# Reading a minibinder interface on plastocyanin

The surface covered by this binder is a patch of loops, with a short stretch of helix, on plastocyanin from Synechococcus elongatus. The binder is a helical miniprotein of 69 residues. All structures and binding effects described here were computed, not measured.

Target sequence: QTVAIKMGADNGMLAFEPSTIEIQAGDTVQWVNNKLAPHNVVVEGQPELSHKDLAFSPGETFEATFSEPGTYTYYCEPHRGAGMVGKIVVQ

Starting binder: SSEEAYERFFKELIKLQEELFENKTRESLERFKREVRRKFEEAGGKNPKMKKLAEEFIAEAEEVVRANQ

Modelled complex:
Amino acid sequence: QTVAIKMGADNGMLAFEPSTIEIQAGDTVQWVNNKLAPHNVVVEGQPELSHKDLAFSPGETFEATFSEPGTYTYYCEPHRGAGMVGKIVVQ
Amino acid sequence: SSEEAYERFFKELIKLQEELFENKTRESLERFKREVRRKFEEAGGKNPKMKKLAEEFIAEAEEVVRANQ
């Protein structure tokens, strides 16, 4: 399964939307550049799941596949101070 | 180093962008553009990667304010 997360909420907040998701091991997360660019995704302690390059273009996407069960926290590096953080629970 | 200067410039632009996002007006946009250009000049005013970055930030800022009208 692939689950989409917006970078920059539809209401114009600096947020991942949804900010918390629950997926199964083997599922793919797709981040979609939505509003208030630029954005990236740093998954804490998980450089291979992270996408450090900044996305500026509307609709730009990148993906990561989560193979191991666990709880993963991540953030948008440029907007971490504004509270742009997310959580992925992998069963 | 030039990478450290770029990262410092980038972080300064992010701070300015966050201020703009709190108050998306034409006046805030004009201040944002002026401050980005000032920061670019303070960083030497010549680095092509910094110039490109500044241009991208200004373009995004214009779109954000325009969309908020």

Each variant was made from, and compared with, the best design so far, called the reference. Residues belong to the binder unless marked as the target's.

## 1. Positions 18 and 57

The first variant changed E to L at position 18 (helix 1) and F to M at position 57 (helix 3). The starting design had no reliable pose from which to read contacts. Predicted affinity was higher, and this became the reference. L18 grazed target L14 and H79, and M57 grazed target F56. Removing a charge near a target leucine may have helped, though neither change was tested alone.

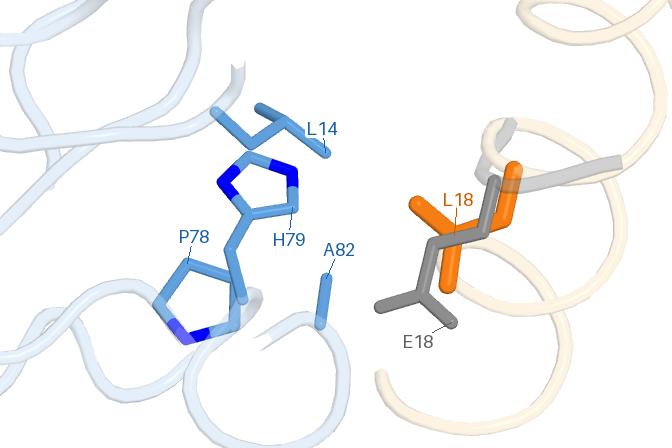
E to L at position 18, with the old side chain gray, the new one orange, and target L14, P78, H79 and A82 blue. The close-ups each come from a single predicted structure, whose polar contacts are dashed; the text counts only contacts that most of the models share.

## 2. Positions 17, 21 and 60

This variant combined Q to A at position 17, F to V at position 21 and E to W at position 60. Q17 and E60 had hydrogen-bonded to the backbone of target A37, Q17 also to target H79, and F21 had rested on target L14 and L36. It underperformed badly in silico. No dependable pose remained, perhaps because hydrogen bonds and nonpolar bulk were lost together.

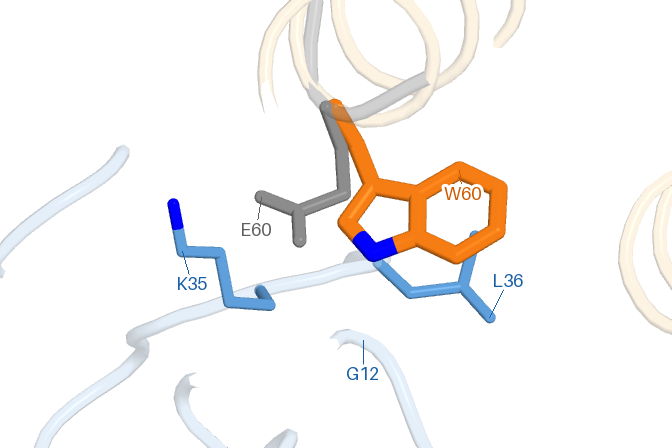
E to W at position 60 near target G12, K35 and L36, with the reference overlaid on the new pose.

## 3. Positions 17, 34 and 60

The changes were Q to E at position 17, R to E at position 34 and E to Q at position 60. Q17 and E60 had made the bonds just described, while R34, on helix 2, had no lasting contact. Predicted affinity was much lower, and the pose was uncertain. Exchanging amides and acids preserves size but alters charge and hydrogen-bond donors, which may have mattered.

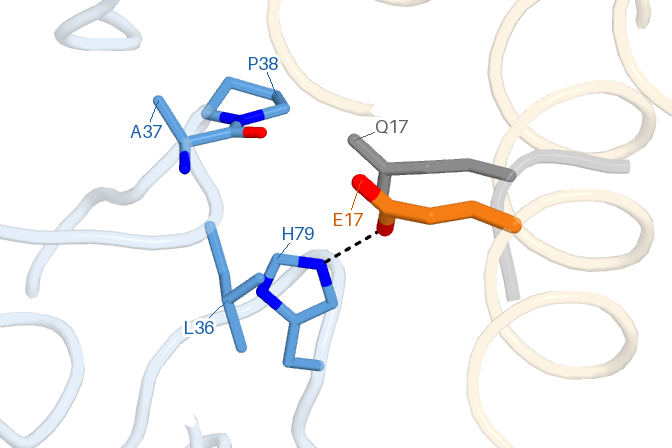
Q to E at position 17 beside target L36, A37, P38 and H79.

## 4. Positions 22, 56 and 67

Next came E to K at position 22, E to A at position 56 and A to L at position 67. Only E56, on helix 3, had a steady partner, target F56. The combination was predicted to strengthen binding greatly and was carried forward.

A56 still met target F56, while K22 and L67 made no steady contact. The binder shifted: F10 reached target E77, L18 settled on target G81, and F21 left target L36. Q17 traded its earlier hydrogen bonds for one to the backbone of target P78. A small, uncharged residue against the aromatic ring may have allowed this, but its contribution was not isolated.

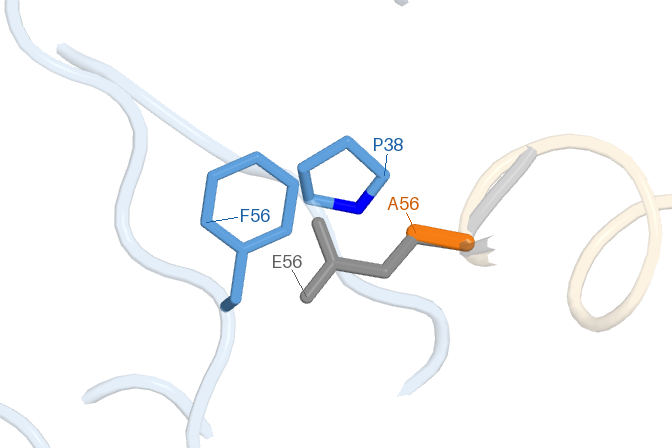
E to A at position 56 near target P38 and F56, with the previous reference overlaid on the new pose.

## 5. Positions 10, 14 and 21

Helix 1 received F to V at position 10, I to M at position 14 and F to W at position 21. F10 had covered target L54, E77 and P78; I14, target P78; and F21, target L14 and A82. The set was predicted to be very harmful, and the binder could not be placed reliably. All the replacements were hydrophobic, so shape probably mattered too.

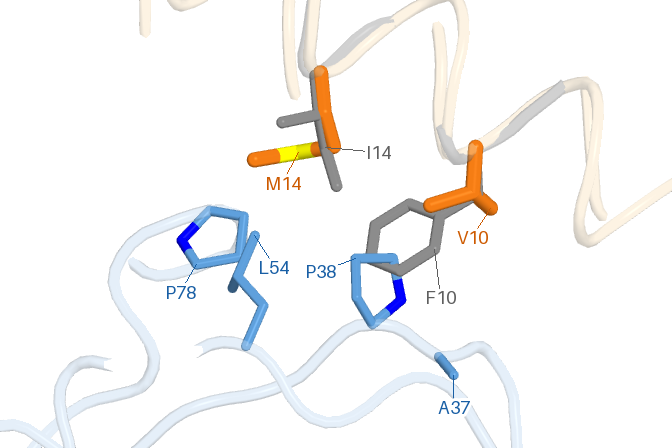
F to V at position 10 and I to M at position 14 near target A37, P38, L54 and P78, with the reference overlaid.

## 6. Positions 10, 60 and 62

This variant carried F to L at position 10, E to V at position 60 and E to R at position 62. F10 had lain on target L54, E77 and P78. E60 had touched target L36 and hydrogen-bonded to target H79, while E62 had no steady partner. Predicted affinity was lower. L10 only brushed target L54 and E77, and V60 met target L14 and L36. Thinner packing or the missing bond could explain the decline.

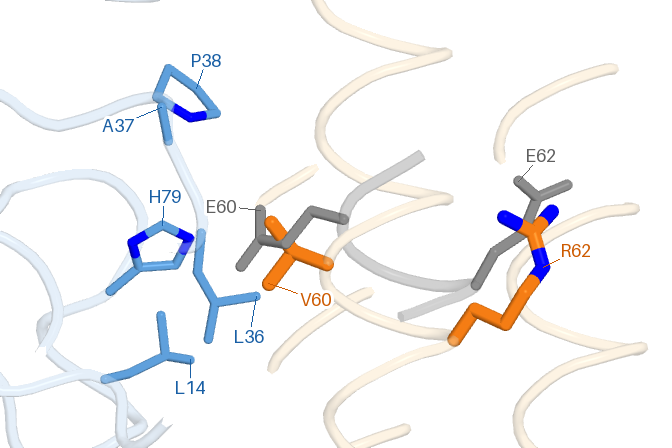
E to V at position 60 and E to R at position 62, with target L14, L36 and H79.

## 7. Positions 18 and 64

L to T at position 18 accompanied V to E at position 64. The old residues had contacted target G81 and L36, respectively. The pair was predicted to weaken binding sharply and left no trustworthy pose. Polar groups at these nonpolar contacts were probably costly to bury.

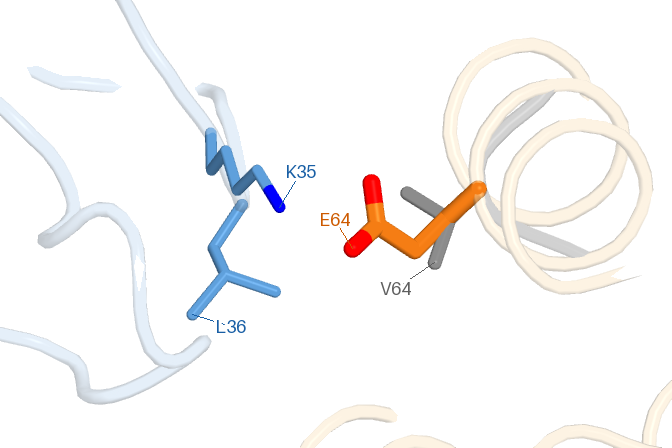
V to E at position 64 near target K35 and L36, with the reference overlaid.

## 8. Position 6

The sole change was Y to V at position 6, where the helix 1 tyrosine had just skimmed target L54. Predicted affinity was far lower, with no convincing pose. So faint a contact does not explain the loss.

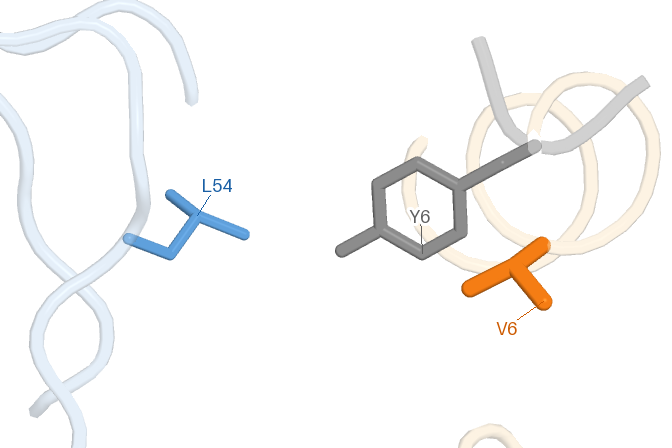
Y to V at position 6 beside target L54.

## 9. Positions 10, 21 and 60

Here F to M at position 10 joined F to I at position 21 and E to F at position 60. F10 had engaged target L54, E77 and P78; F21, target L14 and A82; and E60, target L36 and H79. In silico, the variant underperformed by a wide margin. Its placement was unresolved, plausibly because both helix 1 rings and a hydrogen bond were gone.

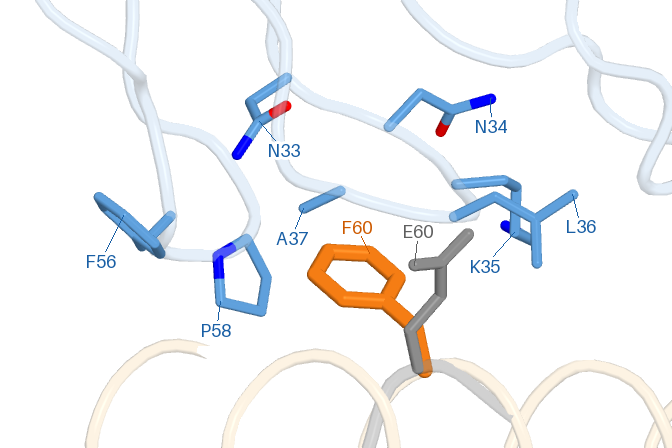
E to F at position 60 near target K35, L36, A37 and F56, with the reference overlaid.

## 10. Position 57

M to F at position 57 restored the starting residue where methionine had touched target P38. The change was predicted to be helpful and entered the reference. F57 kept that contact, and A56 now reached the same proline. Aromatic rings often stack well on proline, a likely reason for the gain. In hindsight, L18 probably drove variant 1, although the surrounding sequence had since changed.

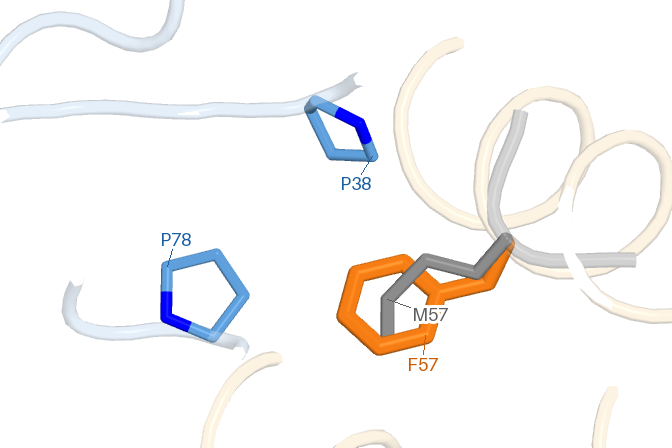
M to F at position 57 beside target P38 and P78.

## 11. Positions 10, 18 and 21

The changes were F to K at position 10, L to Y at position 18 and F to V at position 21. F10 had sat on target L54, E77 and P78; L18, on target G81; and F21, on target L14 and A82. Predicted affinity was much lower, and no clear pose emerged. Added charge and altered bulk may have spoiled the nonpolar face of helix 1.

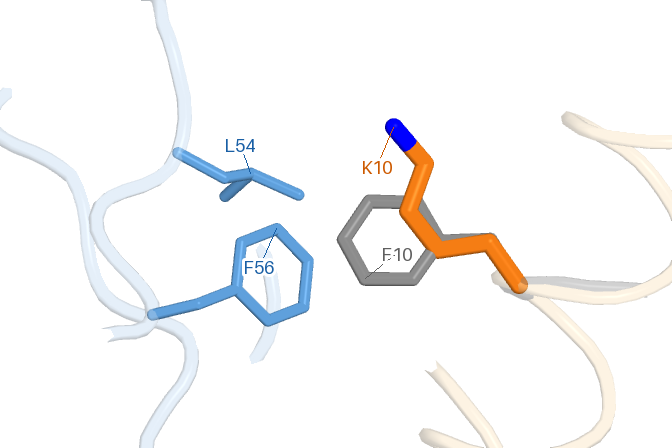
F to K at position 10 near target L54 and F56, with the reference overlaid.

## 12. Positions 14 and 21

I to W at position 14 was paired with F to L at position 21. I14 had leaned on target P78, and F21 on target L14 and A82. Together they were predicted to be strongly harmful, leaving the pose in doubt. Tryptophan may have crowded the target loop, or leucine may have replaced the ring poorly.

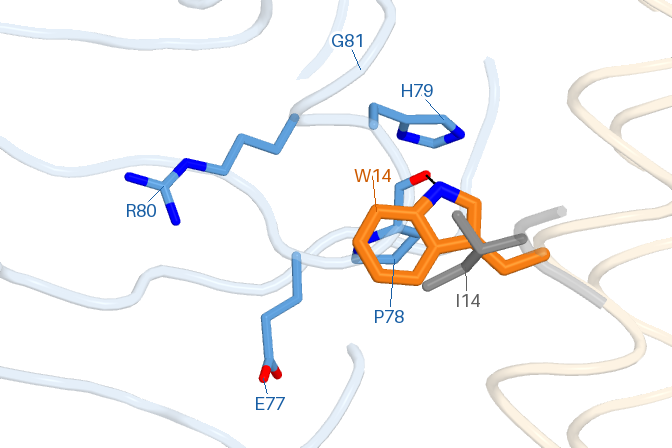
I to W at position 14 beside target E77 through G81.

## 13. Positions 26, 28 and 60

This variant made R to E at position 26, S to G at position 28 and E to Q at position 60. Only E60 had steady partners, target L36 and H79. The changes were predicted to weaken binding greatly, and no reliable pose survived. Glutamine may suit the histidine less well, or glycine may have loosened helix 2.

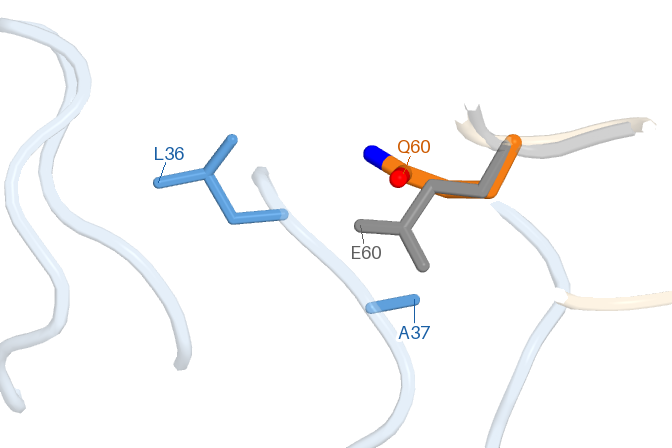
E to Q at position 60 near target L36 and A37, with the reference overlaid.

## 14. Position 60

E to V at position 60, made alone, replaced the residue that touched target L36 and hydrogen-bonded to target H79. The variant underperformed in silico. V60 lay against target L14 and L36, F21 lost target L14, and F57 moved from target P38 to P78. A new salt bridge from K11 to target E77 apparently did not offset the lost bond and rearranged packing.

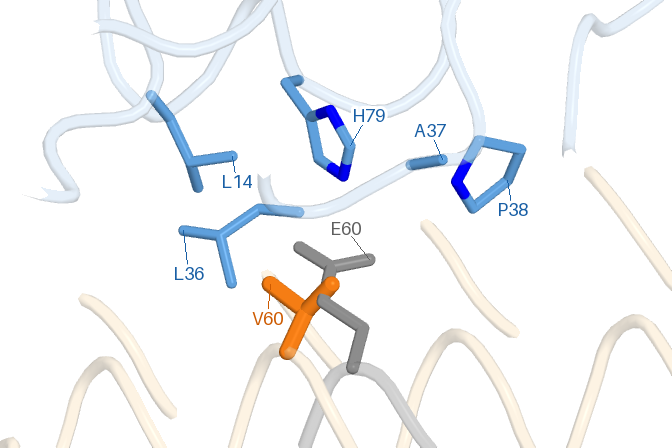
E to V at position 60 beside target L14, L36 and H79.

## 15. Positions 10 and 52

F to L at position 10 came with K to F at position 52. F10 had spanned target L54, E77 and P78, and K52, on helix 3, had lain along target F56. Predicted affinity was lower. F52 retained its neighbor, but L10 kept only target L54, and A56 lost target P38. As in variant 6, leucine's shorter reach was a possible cause.

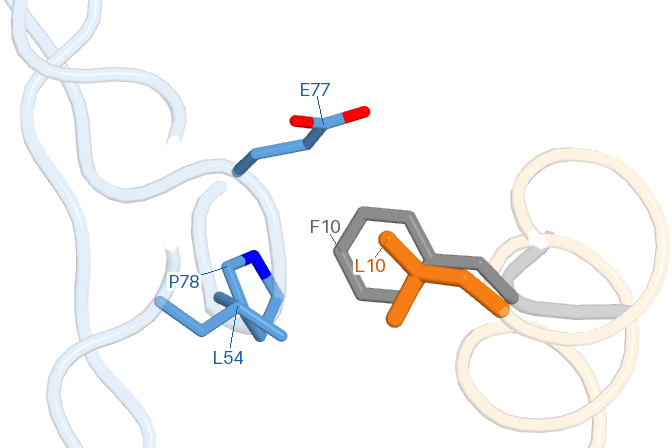
F to L at position 10 beside target L54, E77 and P78.

## 16. Position 52

K to Y at position 52 replaced the lysine resting on target F56. This was predicted to be very harmful, and the binder had no well-defined placement. Phenylalanine here had kept a pose, so a ring alone was unlikely to be the cause; the contacts offer no explanation.

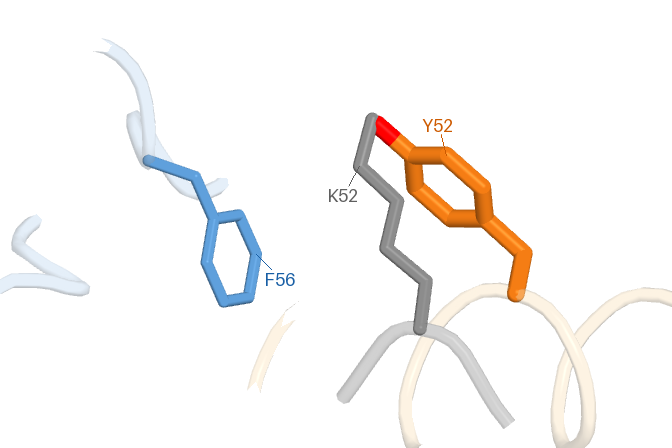
K to Y at position 52 beside target F56.

## 17. Positions 10, 56 and 60

This variant combined F to M at position 10, A to M at position 56 and E to L at position 60. F10 had contacted target L54, E77 and P78; A56, target P38 and F56; and E60, target L36 and H79. It underperformed severely in silico, without a credible pose. Crowding at position 56 may have compounded the loss of a ring and a hydrogen bond.

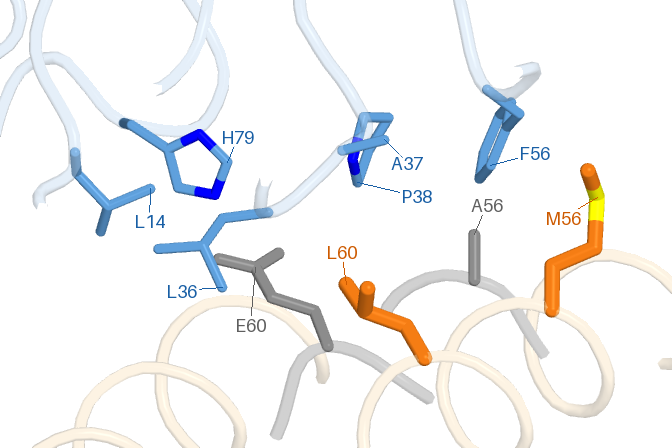
E to L at position 60 and A to M at position 56 near target L36, P38, F56 and H79.

## What the target wants from a binder

Variant 10 was the best overall, with much higher predicted affinity than the start and a confidently modelled interface. Its net changes were E to L at position 18, E to K at position 22, E to A at position 56 and A to L at position 67.

Final binder: SSEEAYERFFKELIKLQLELFKNKTRESLERFKREVRRKFEEAGGKNPKMKKLAEAFIAEAEEVVRLNQ

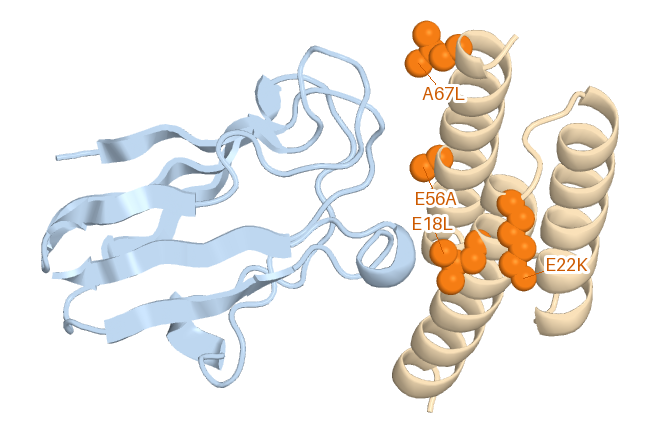
The final complex, with the target pale blue, the binder pale orange and side chains that differ from the start as orange spheres.

The predictions favor two largely nonpolar helical faces with well-placed hydrogen bonds. On helix 1, that means phenylalanine at position 10 over target L54, E77 and P78, and at position 21 over target L14 and A82. Between them, medium aliphatic residues at positions 14 and 18 cover target P78 and G81, while Q17 bonds to the backbone of target P78.

On helix 3, they favor a small residue at position 56 against target P38 and F56, an aromatic ring at position 57 on target P38, and glutamate at position 60 for target H79. K52 and L53 flank target F56, and E63 and V64 cover target L36.

Single changes argue for keeping Y6, K52, F57 and E60; the other preferences rest on combined changes or contacts alone. The predictions discourage reshaping the hydrophobic residues of helix 1, placing polar groups at positions 18 and 64, and trading the hydrogen bond at position 60 for nonpolar contact.